The target is an ABC transporter domain-containing protein.

Target sequence: MIELDRAGRTFKVKRATVHAVQDLSFSIAPGEFVGYLGPNGAGKSTTIKMLCGILTPSSGTVRVAGLDPSRRRTTLARRIGVVFGQRTTLWWDLPLRDSFDLIRLLYKVDRKVFDARLAELAETLDLGAFLRTPVRQLSLGQRMRGDLTAALLHDPDVLVLDEPTIGLDVVSKASIRAFLARLNAERGTTVLLTTHDLGDIERLCRRVMLIDHGRLAFDGTLEELMASAPGHATIEEVVTHLYTSER

Starting minibinder sequence: PTEEDRENLALADETFGTVLDIPVVETQVMEAEGAGEDASALRARLAELRARLRKRNEEGIPQLLDWAARQNQ

Predicted complex (target, then binder):
Amino acid sequence: MIELDRAGRTFKVKRATVHAVQDLSFSIAPGEFVGYLGPNGAGKSTTIKMLCGILTPSSGTVRVAGLDPSRRRTTLARRIGVVFGQRTTLWWDLPLRDSFDLIRLLYKVDRKVFDARLAELAETLDLGAFLRTPVRQLSLGQRMRGDLTAALLHDPDVLVLDEPTIGLDVVSKASIRAFLARLNAERGTTVLLTTHDLGDIERLCRRVMLIDHGRLAFDGTLEELMASAPGHATIEEVVTHLYTSER
Amino acid sequence: PTEEDRENLALADETFGTVLDIPVVETQVMEAEGAGEDASALRARLAELRARLRKRNEEGIPQLLDWAARQNQ
């Protein structure tokens, strides 16, 4: 579903070359739910931009759903859903429902398919009470449910989530996590999740990848990650240990 | 398909293209400025894309939503 083969991305900053991502190789099979962790500046945002076709790799190759994101941007957009926890893709001044109707038109989703899919998502994510509310008036939790719905209306093969629970209260986080777990288990949607909330990783991800200084520092199961340190360590302690040991 | 259908499909395609292009050009501006290069042409392109989206939000989007509502009748 997602394949990187020695992918690299460099930038020039004044007269220096910065290697934002270097020699990055991994593959994510259909139906996996993978956590992608790293400190700020480690290469997470650059990786996501390459997956979405916003950045072209400087070296190596990237494939998403069998497509080269840099050459097939419009086709890729129909196969991928993207959610950012710190910004919305919805139309801020329009009722939430209007954003969904627009997405149908932009992504060319068949009307009957759209109606059935929206009905299912609206029920599952409990949208009914605020479908007619302008997006700017939604709570952060309501807006995240809207953003998730918007990203799923065109039935993507891959869902990329960047900090989807940031700023949410405990109840809202639990609700979003439950939805994502069901989406993956019942529909087999492939999920790549970036988060600083290790509770998201612990509850949702069976596979974890750690990126540090643009390089893959760990790739394995959550059980393998926890086993790499004494059995009494939390996920946070294990991750901190790995980053300080990789110095 | 009617002339109206073709017009609204073209408007939807152009809007989609604009939405997809903005983050690409944003990143190009940031890269050029970080490298100390002249980004004025890229900033002009970004301003043009943003102005186009703003016009669509004011005029084209209401047109598309009205058209969609009539298709459901």
């Amino acid at each position: 579903m997602i394949e990187l083969d020695r992918a690299g991305r460099t930038f020039k900053v004044k007269r220096a070359t910065v290697h934002a991502v270097q020699d990055l190789s991994f593959s994510i099979a259909p139906g996996e739910f993978v956590g992608y962790l790293g400190p700020n500046g480690a290469g997470k945002s650059t990786t996501i931009k390459m997956l979405c076709g916003i950045l072209t790799p400087s070296s190596g190759t990237v494939r998403v759903a069998g497509l080269d994101p840099s050459r097939r941007r419009t086709t890729l957009a129909r196969r991928i859903g993207v959610v950012f926890g710190q910004r919305t893709t919805l139309w801020w001044d329009l009722p939430l429902r209007d954003s969904f109707d627009l997405i149908r038109l932009l992504y060319k989703v068949d009307r009957k398919v759209f109606d059935a899919r929206l009905a299912e998502l609206a029920e599952t994510l409990d949208l009914g009470a605020f479908l007619r509310t302008p997006v700017r008036q939604l709570s952060l939790g309501q807006r995240m449910r809207g953003d998730l719905t918007a990203a799923l209306l065109h039935d993507p093969d891959v869902l990329v989530l960047d900090e989807p629970t940031i700023g949410l209260d405990v109840v809202s986080k639990a609700s979003i996590r439950a939805f994502l777990a069901r989406l993956n288990a019942e529909r087999g949607t492939t999920v790549l999740l970036t988060t600083h909330d290790l509770g998201d990783i612990e509850r949702l991800c069976r596979r974890v990848m750690l990126i540090d200084h643009g390089r893959l520092a760990f790739d394995g199961t959550l059980e393998e990650l926890m086993a790499s340190a004494p059995g009494h360590a939390t996920i946070e302690e294990v991750v901190t240990h790995l980053y300080t040991s990789e110095r | 398909p009617t002339e109206e259908d073709r017009e609204n499909l073209a408007l939807a395609d152009e809007t989609f293209g604009t939405v997809l292009d903005i983050p690409v050009v944003e990143t190009q501006v940031m890269e050029a400025e970080g490298a100390g290069e002249d980004a004025s042409a890229l900033r002009a392109r970004l301003a043009e894309l943003r102005a186009r989206l703003r016009k669509r939000n004011e005029e084209g989007i209401p047109q598309l939503l009205d058209w969609a509502a009539r298709q459901n009748q």

Every structure and outcome below reflects a computational prediction of the interface rather than a laboratory measurement.

## Trial 1: L65H

Binder residue L65, in helix 2, rests against target residues D98 and L102. With L65H, the design is a poorer predicted binder, so the starting sequence remains the current lead. The histidine touches target D101 instead, and binder W67 loses contact with target L105. A polar ring is probably a poor substitute for leucine beside the nonpolar L102.

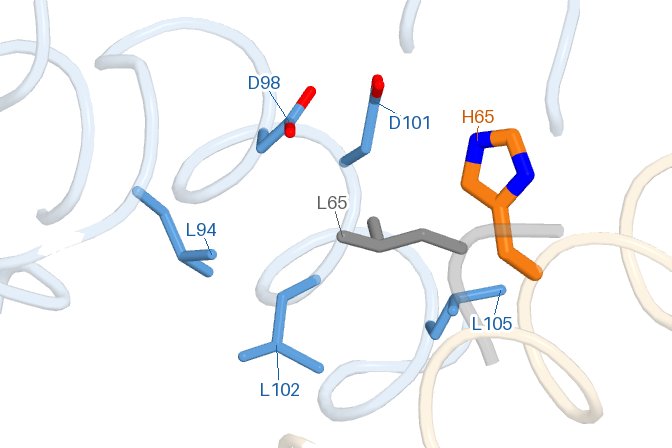
L65H, with the old side chain in gray, the new one in orange, and target residues including D98, D101 and L102 in blue. Throughout, dashed lines are the polar contacts of just the one model drawn; the text follows the consensus of the predictions, so the two can differ.

## Trial 2: V19R

V19, in binder helix 1, has no consistent contact with the target. V19R outperforms the current lead in silico and is carried forward. The arginine donates a hydrogen bond to the backbone of target T89 and lies against W91, suggesting that its length brings it to partners valine cannot reach.

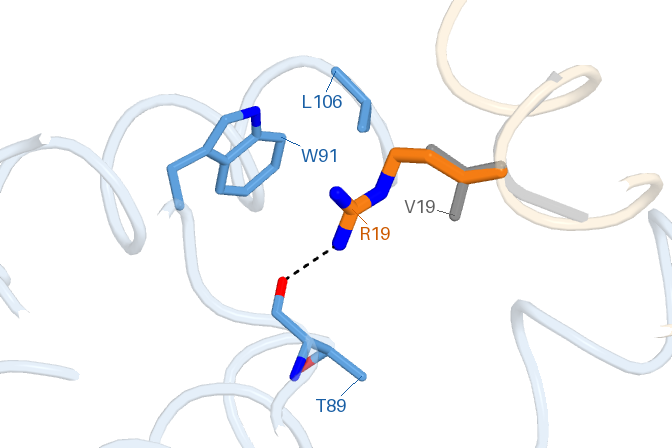
V19R with target residues T89, W91 and L106.

## Trial 3: L64Y

In the current lead, L64 of helix 2 touches target L102 and L105. L64Y is predicted to be deleterious and is dropped. Tyrosine meets the same leucines, and binder N57 gains packing against target W91, so the contacts do not explain the loss. The larger, hydroxyl-bearing ring may fit this aliphatic patch less well.

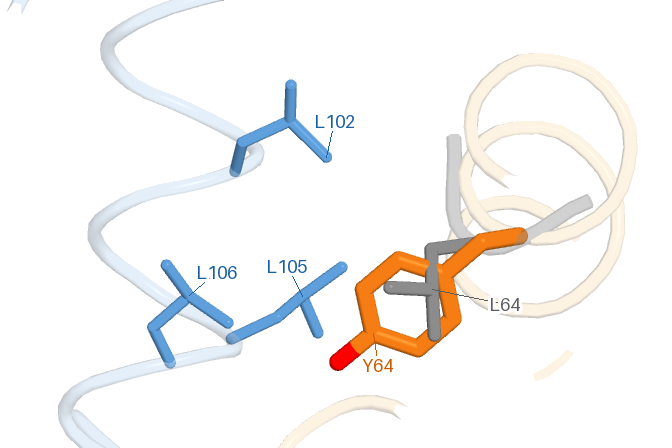
L64Y beside target leucines L102, L105 and L106.

## Trial 4: F16K

F16, in binder helix 1, nestles among target T74, A77, R78, L106 and Y107. The F16K variant is expected to be a weaker binder than the current lead. Of those partners, lysine keeps only L106 and Y107, although binder V24 now touches target R73. A flexible chain probably fills the site less well than a ring, and it brings a positive charge near R78.

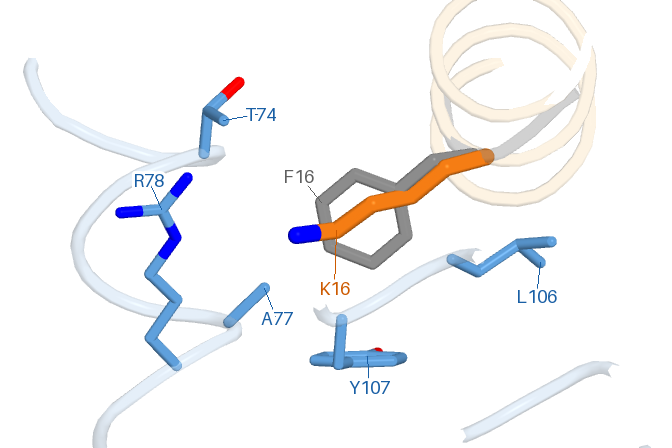
F16K among target T74, A77, R78, L106 and Y107.

## Trial 5: L20D

A turn further along, binder L20 contacts target A77 and hydrogen-bonds through its backbone to R73. L20D is inferior by the score and is not kept. Aspartate retains the hydrogen bond and adds a salt bridge to R73, but gives up A77. The charge pair apparently does not repay the lost nonpolar packing, even with new contacts from binder V24 and T27 to target R73 and I54, respectively.

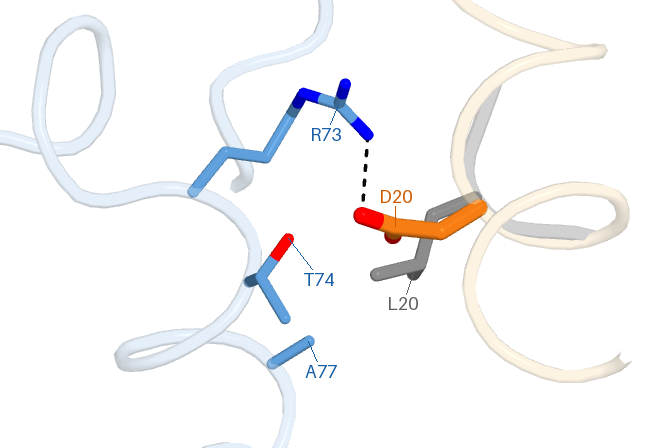
L20D with target R73, T74 and A77.

## Trial 6: I61A

I61, in binder helix 2, lies against target L102. I61A gives a better predicted binder, and the current lead becomes V19R/I61A. Alanine still touches L102, and binder N57 gains packing against target W91, while binder L64 and N72 lose their packing against target L105 and R111, respectively. The smaller side chain may let the helix settle more comfortably, though these mixed shifts offer no clear explanation.

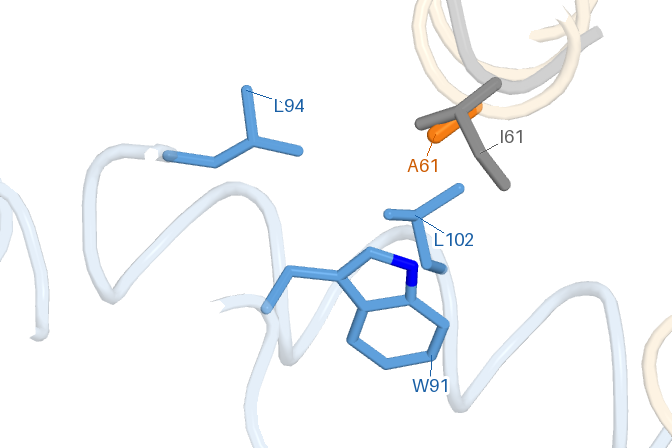
I61A near target W91, L94 and L102.

## Trial 7: G17Q

Binder G17, in helix 1, has no regular partner on the target. G17Q is predicted to be neutral, so glycine stays. Glutamine forms a hydrogen bond with target T74, but the salt bridge from binder D21 to target R73 disappears. The gain and loss may cancel.

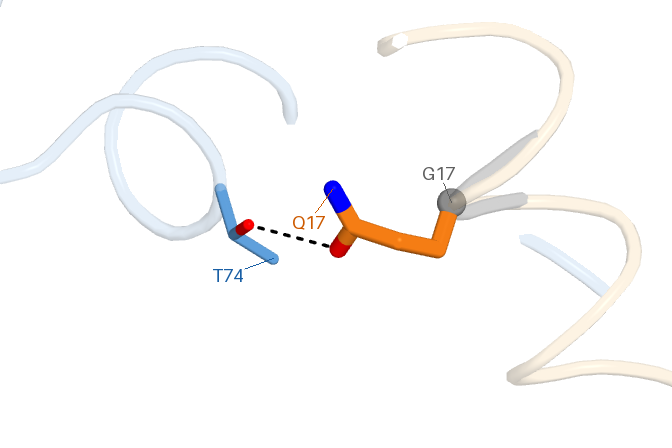
G17Q and target T74.

## Trial 8: E26D

E26, in binder helix 1, forms a salt bridge with target R87. E26D performs about as well in silico as the current lead, which is retained. The shorter aspartate makes no lasting target contact, suggesting that this salt bridge contributes little.

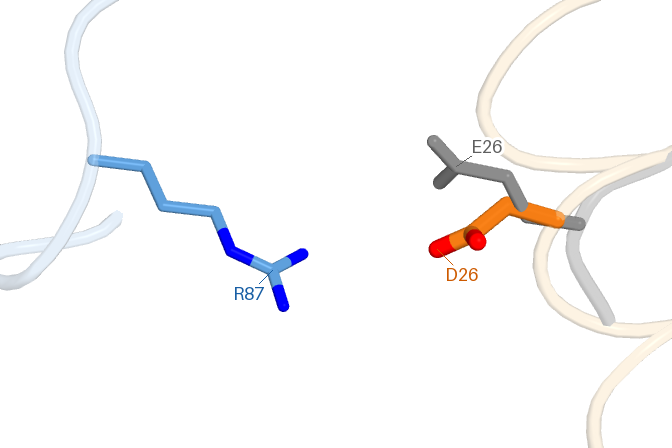
E26D and target R87.

## Trial 9: R19S

Binder R19 hydrogen-bonds to the backbone of target T89 and leans on W91. R19S underperforms in silico, so arginine remains. Serine loses both interactions, probably because it is too short to span the gap.

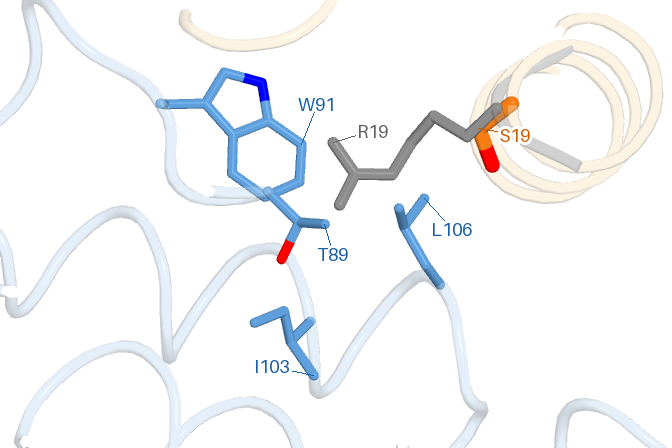
R19S with target T89, W91, I103 and L106.

## Trial 10: N57I

N57, in binder helix 2, both hydrogen-bonds to target W91 and rests against it. A weaker binder is expected from N57I, and the change is set aside. Isoleucine touches target W91 and L94, but its side chain cannot form the hydrogen bond. That polar interaction seems to be worth more than the added nonpolar contact.

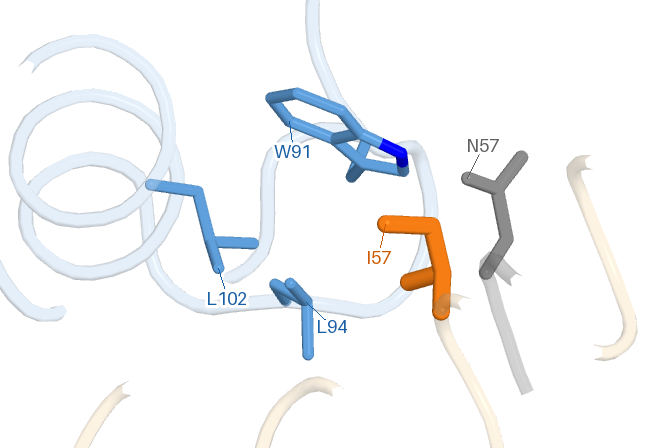
N57I beside target W91, L94 and L102.

## Trial 11: E31M

Binder E31, in helix 1, forms a salt bridge with target R9 and touches F11. By the score, E31M is about level with the current lead and does not replace it. Methionine loses the salt bridge, keeps F11 and reaches target L55. Either the new packing compensates or the charge pair matters little.

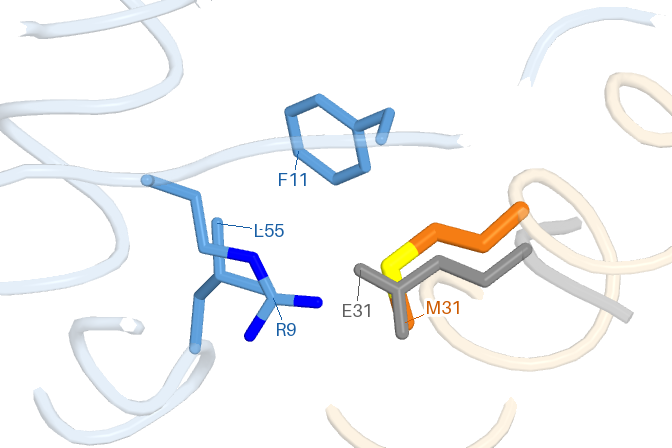
E31M with target R9, F11 and L55.

## Trial 12: E31V

E31V replaces the same binder glutamate, the partner of target R9 and F11, with a small branched residue. The predicted effect is neutral, and glutamate stays. Valine touches only F11, while binder T27 gains contact with target I54. Together, the methionine and valine variants suggest that the salt bridge is dispensable, at least while contact with F11 persists.

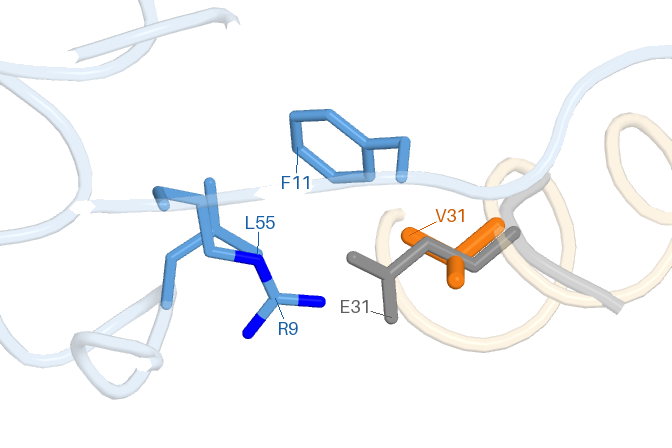
E31V with target R9, F11 and L55.

## Trial 13: R19T

R19T puts threonine in place of the binder arginine that reaches target W91 and the T89 backbone. The result is a poorer predicted binder, and the current lead stands. Like valine and serine, threonine finds no stable contact here. Short side chains fall behind whether polar or not, which points to reach as the likely requirement.

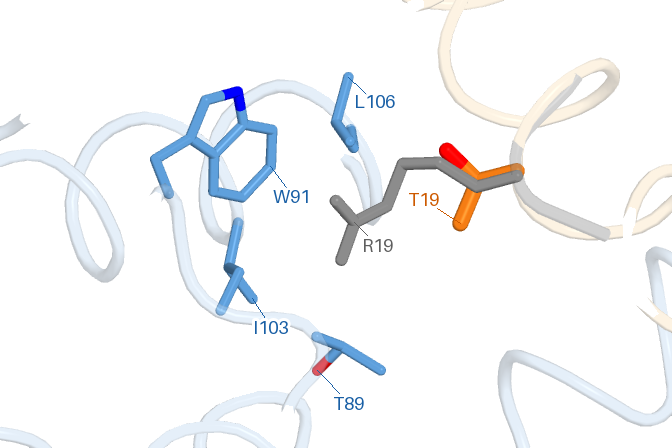
R19T near target T89, W91, I103 and L106.

## Trial 14: E37K

E37 sits in the binder's loop and has no persistent target contact. E37K makes little difference in silico and is not adopted. Lysine finds no partner either, which probably explains why reversing the charge is tolerated.

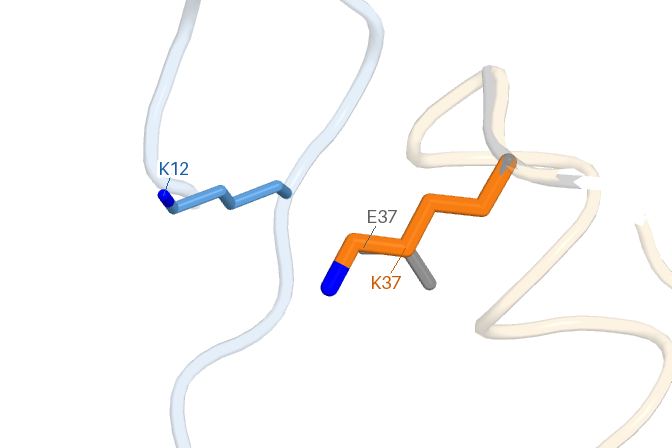
E37K and target K12.

## Trial 15: A68S

A68, in binder helix 2, touches target L105. The A68S variant is expected to bind about as well as the current lead, which keeps alanine. Serine preserves that contact and adds a hydrogen bond to target R104, while binder N72 regains packing against target R111. The new bond may do little more than replace bonds to water.

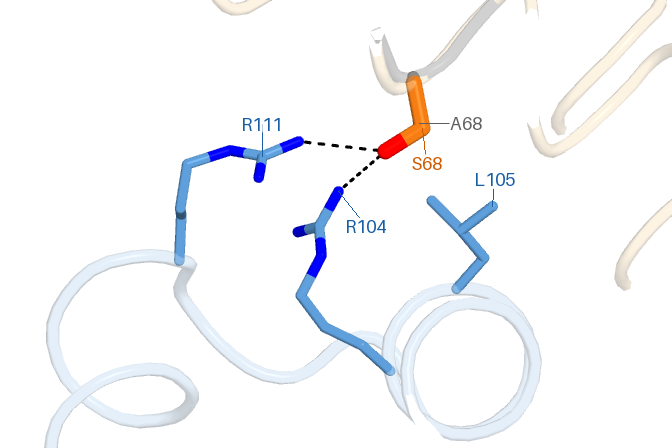
A68S with target R104, L105 and R111.

## Trial 16: N72Y

Binder N72, near the end of helix 2, only grazes target R111. N72Y is predicted to be neutral and is not carried forward. Tyrosine lies against target R111 and D115 and hydrogen-bonds to the latter. Binder Q71 also gains hydrogen bonds to target R104 and, through its backbone, R111, and binder L64 again touches target L105. The contacts do not explain why so much addition brings no benefit.

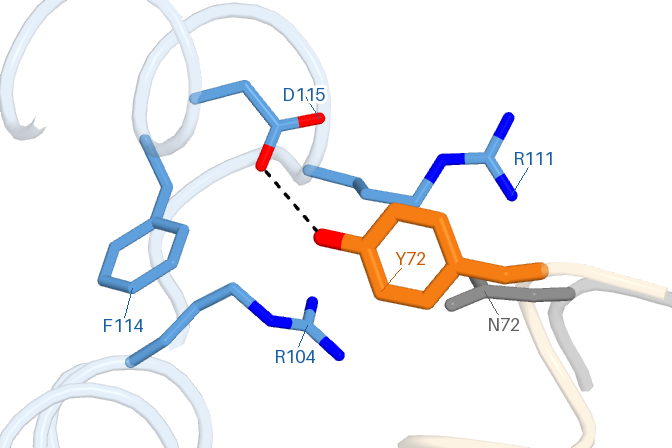
N72Y among target R104, R111, F114 and D115.

## The resulting design

The best design overall is V19R/I61A. It is a far better predicted binder than the starting sequence, and its interface is modelled with confidence.

Final sequence: PTEEDRENLALADETFGTRLDIPVVETQVMEAEGAGEDASALRARLAELRARLRKRNEEGAPQLLDWAARQNQ

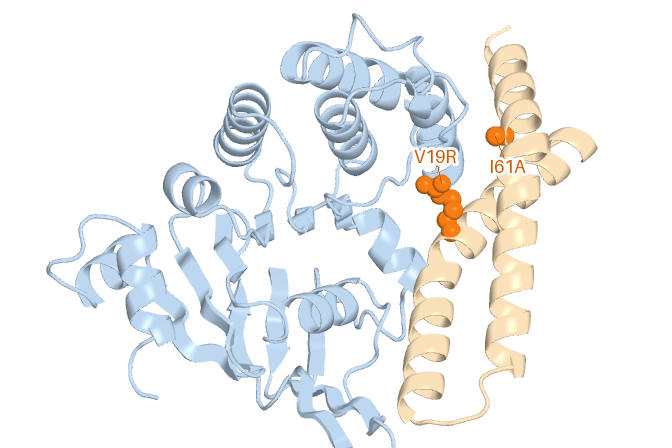
The whole final complex, with the target in pale blue, the binder in pale orange, and the side chains changed by V19R/I61A as orange spheres.

## What the target favors

On binder helix 1, the predictions favor an aromatic ring at position 16, facing the target site around A77, L106 and Y107, and a nonpolar residue such as leucine at 20. Position 19 does best with arginine, long enough to reach target W91 and the T89 backbone. On helix 2, they favor asparagine at 57 to hydrogen-bond with target W91, and a small alanine at 61 with leucines at 64 and 65 to cover target L102.

The changes to avoid, according to the predictions, are lysine at binder position 16, aspartate at 20, short side chains at 19, isoleucine at 57, and polar rings at 64 or 65. Positions 17, 26, 31, 37, 68 and 72 tolerate the changes tried without clear gain. An added hydrogen bond or salt bridge is therefore no guarantee of a better predicted binder, particularly when it comes at the cost of nonpolar packing.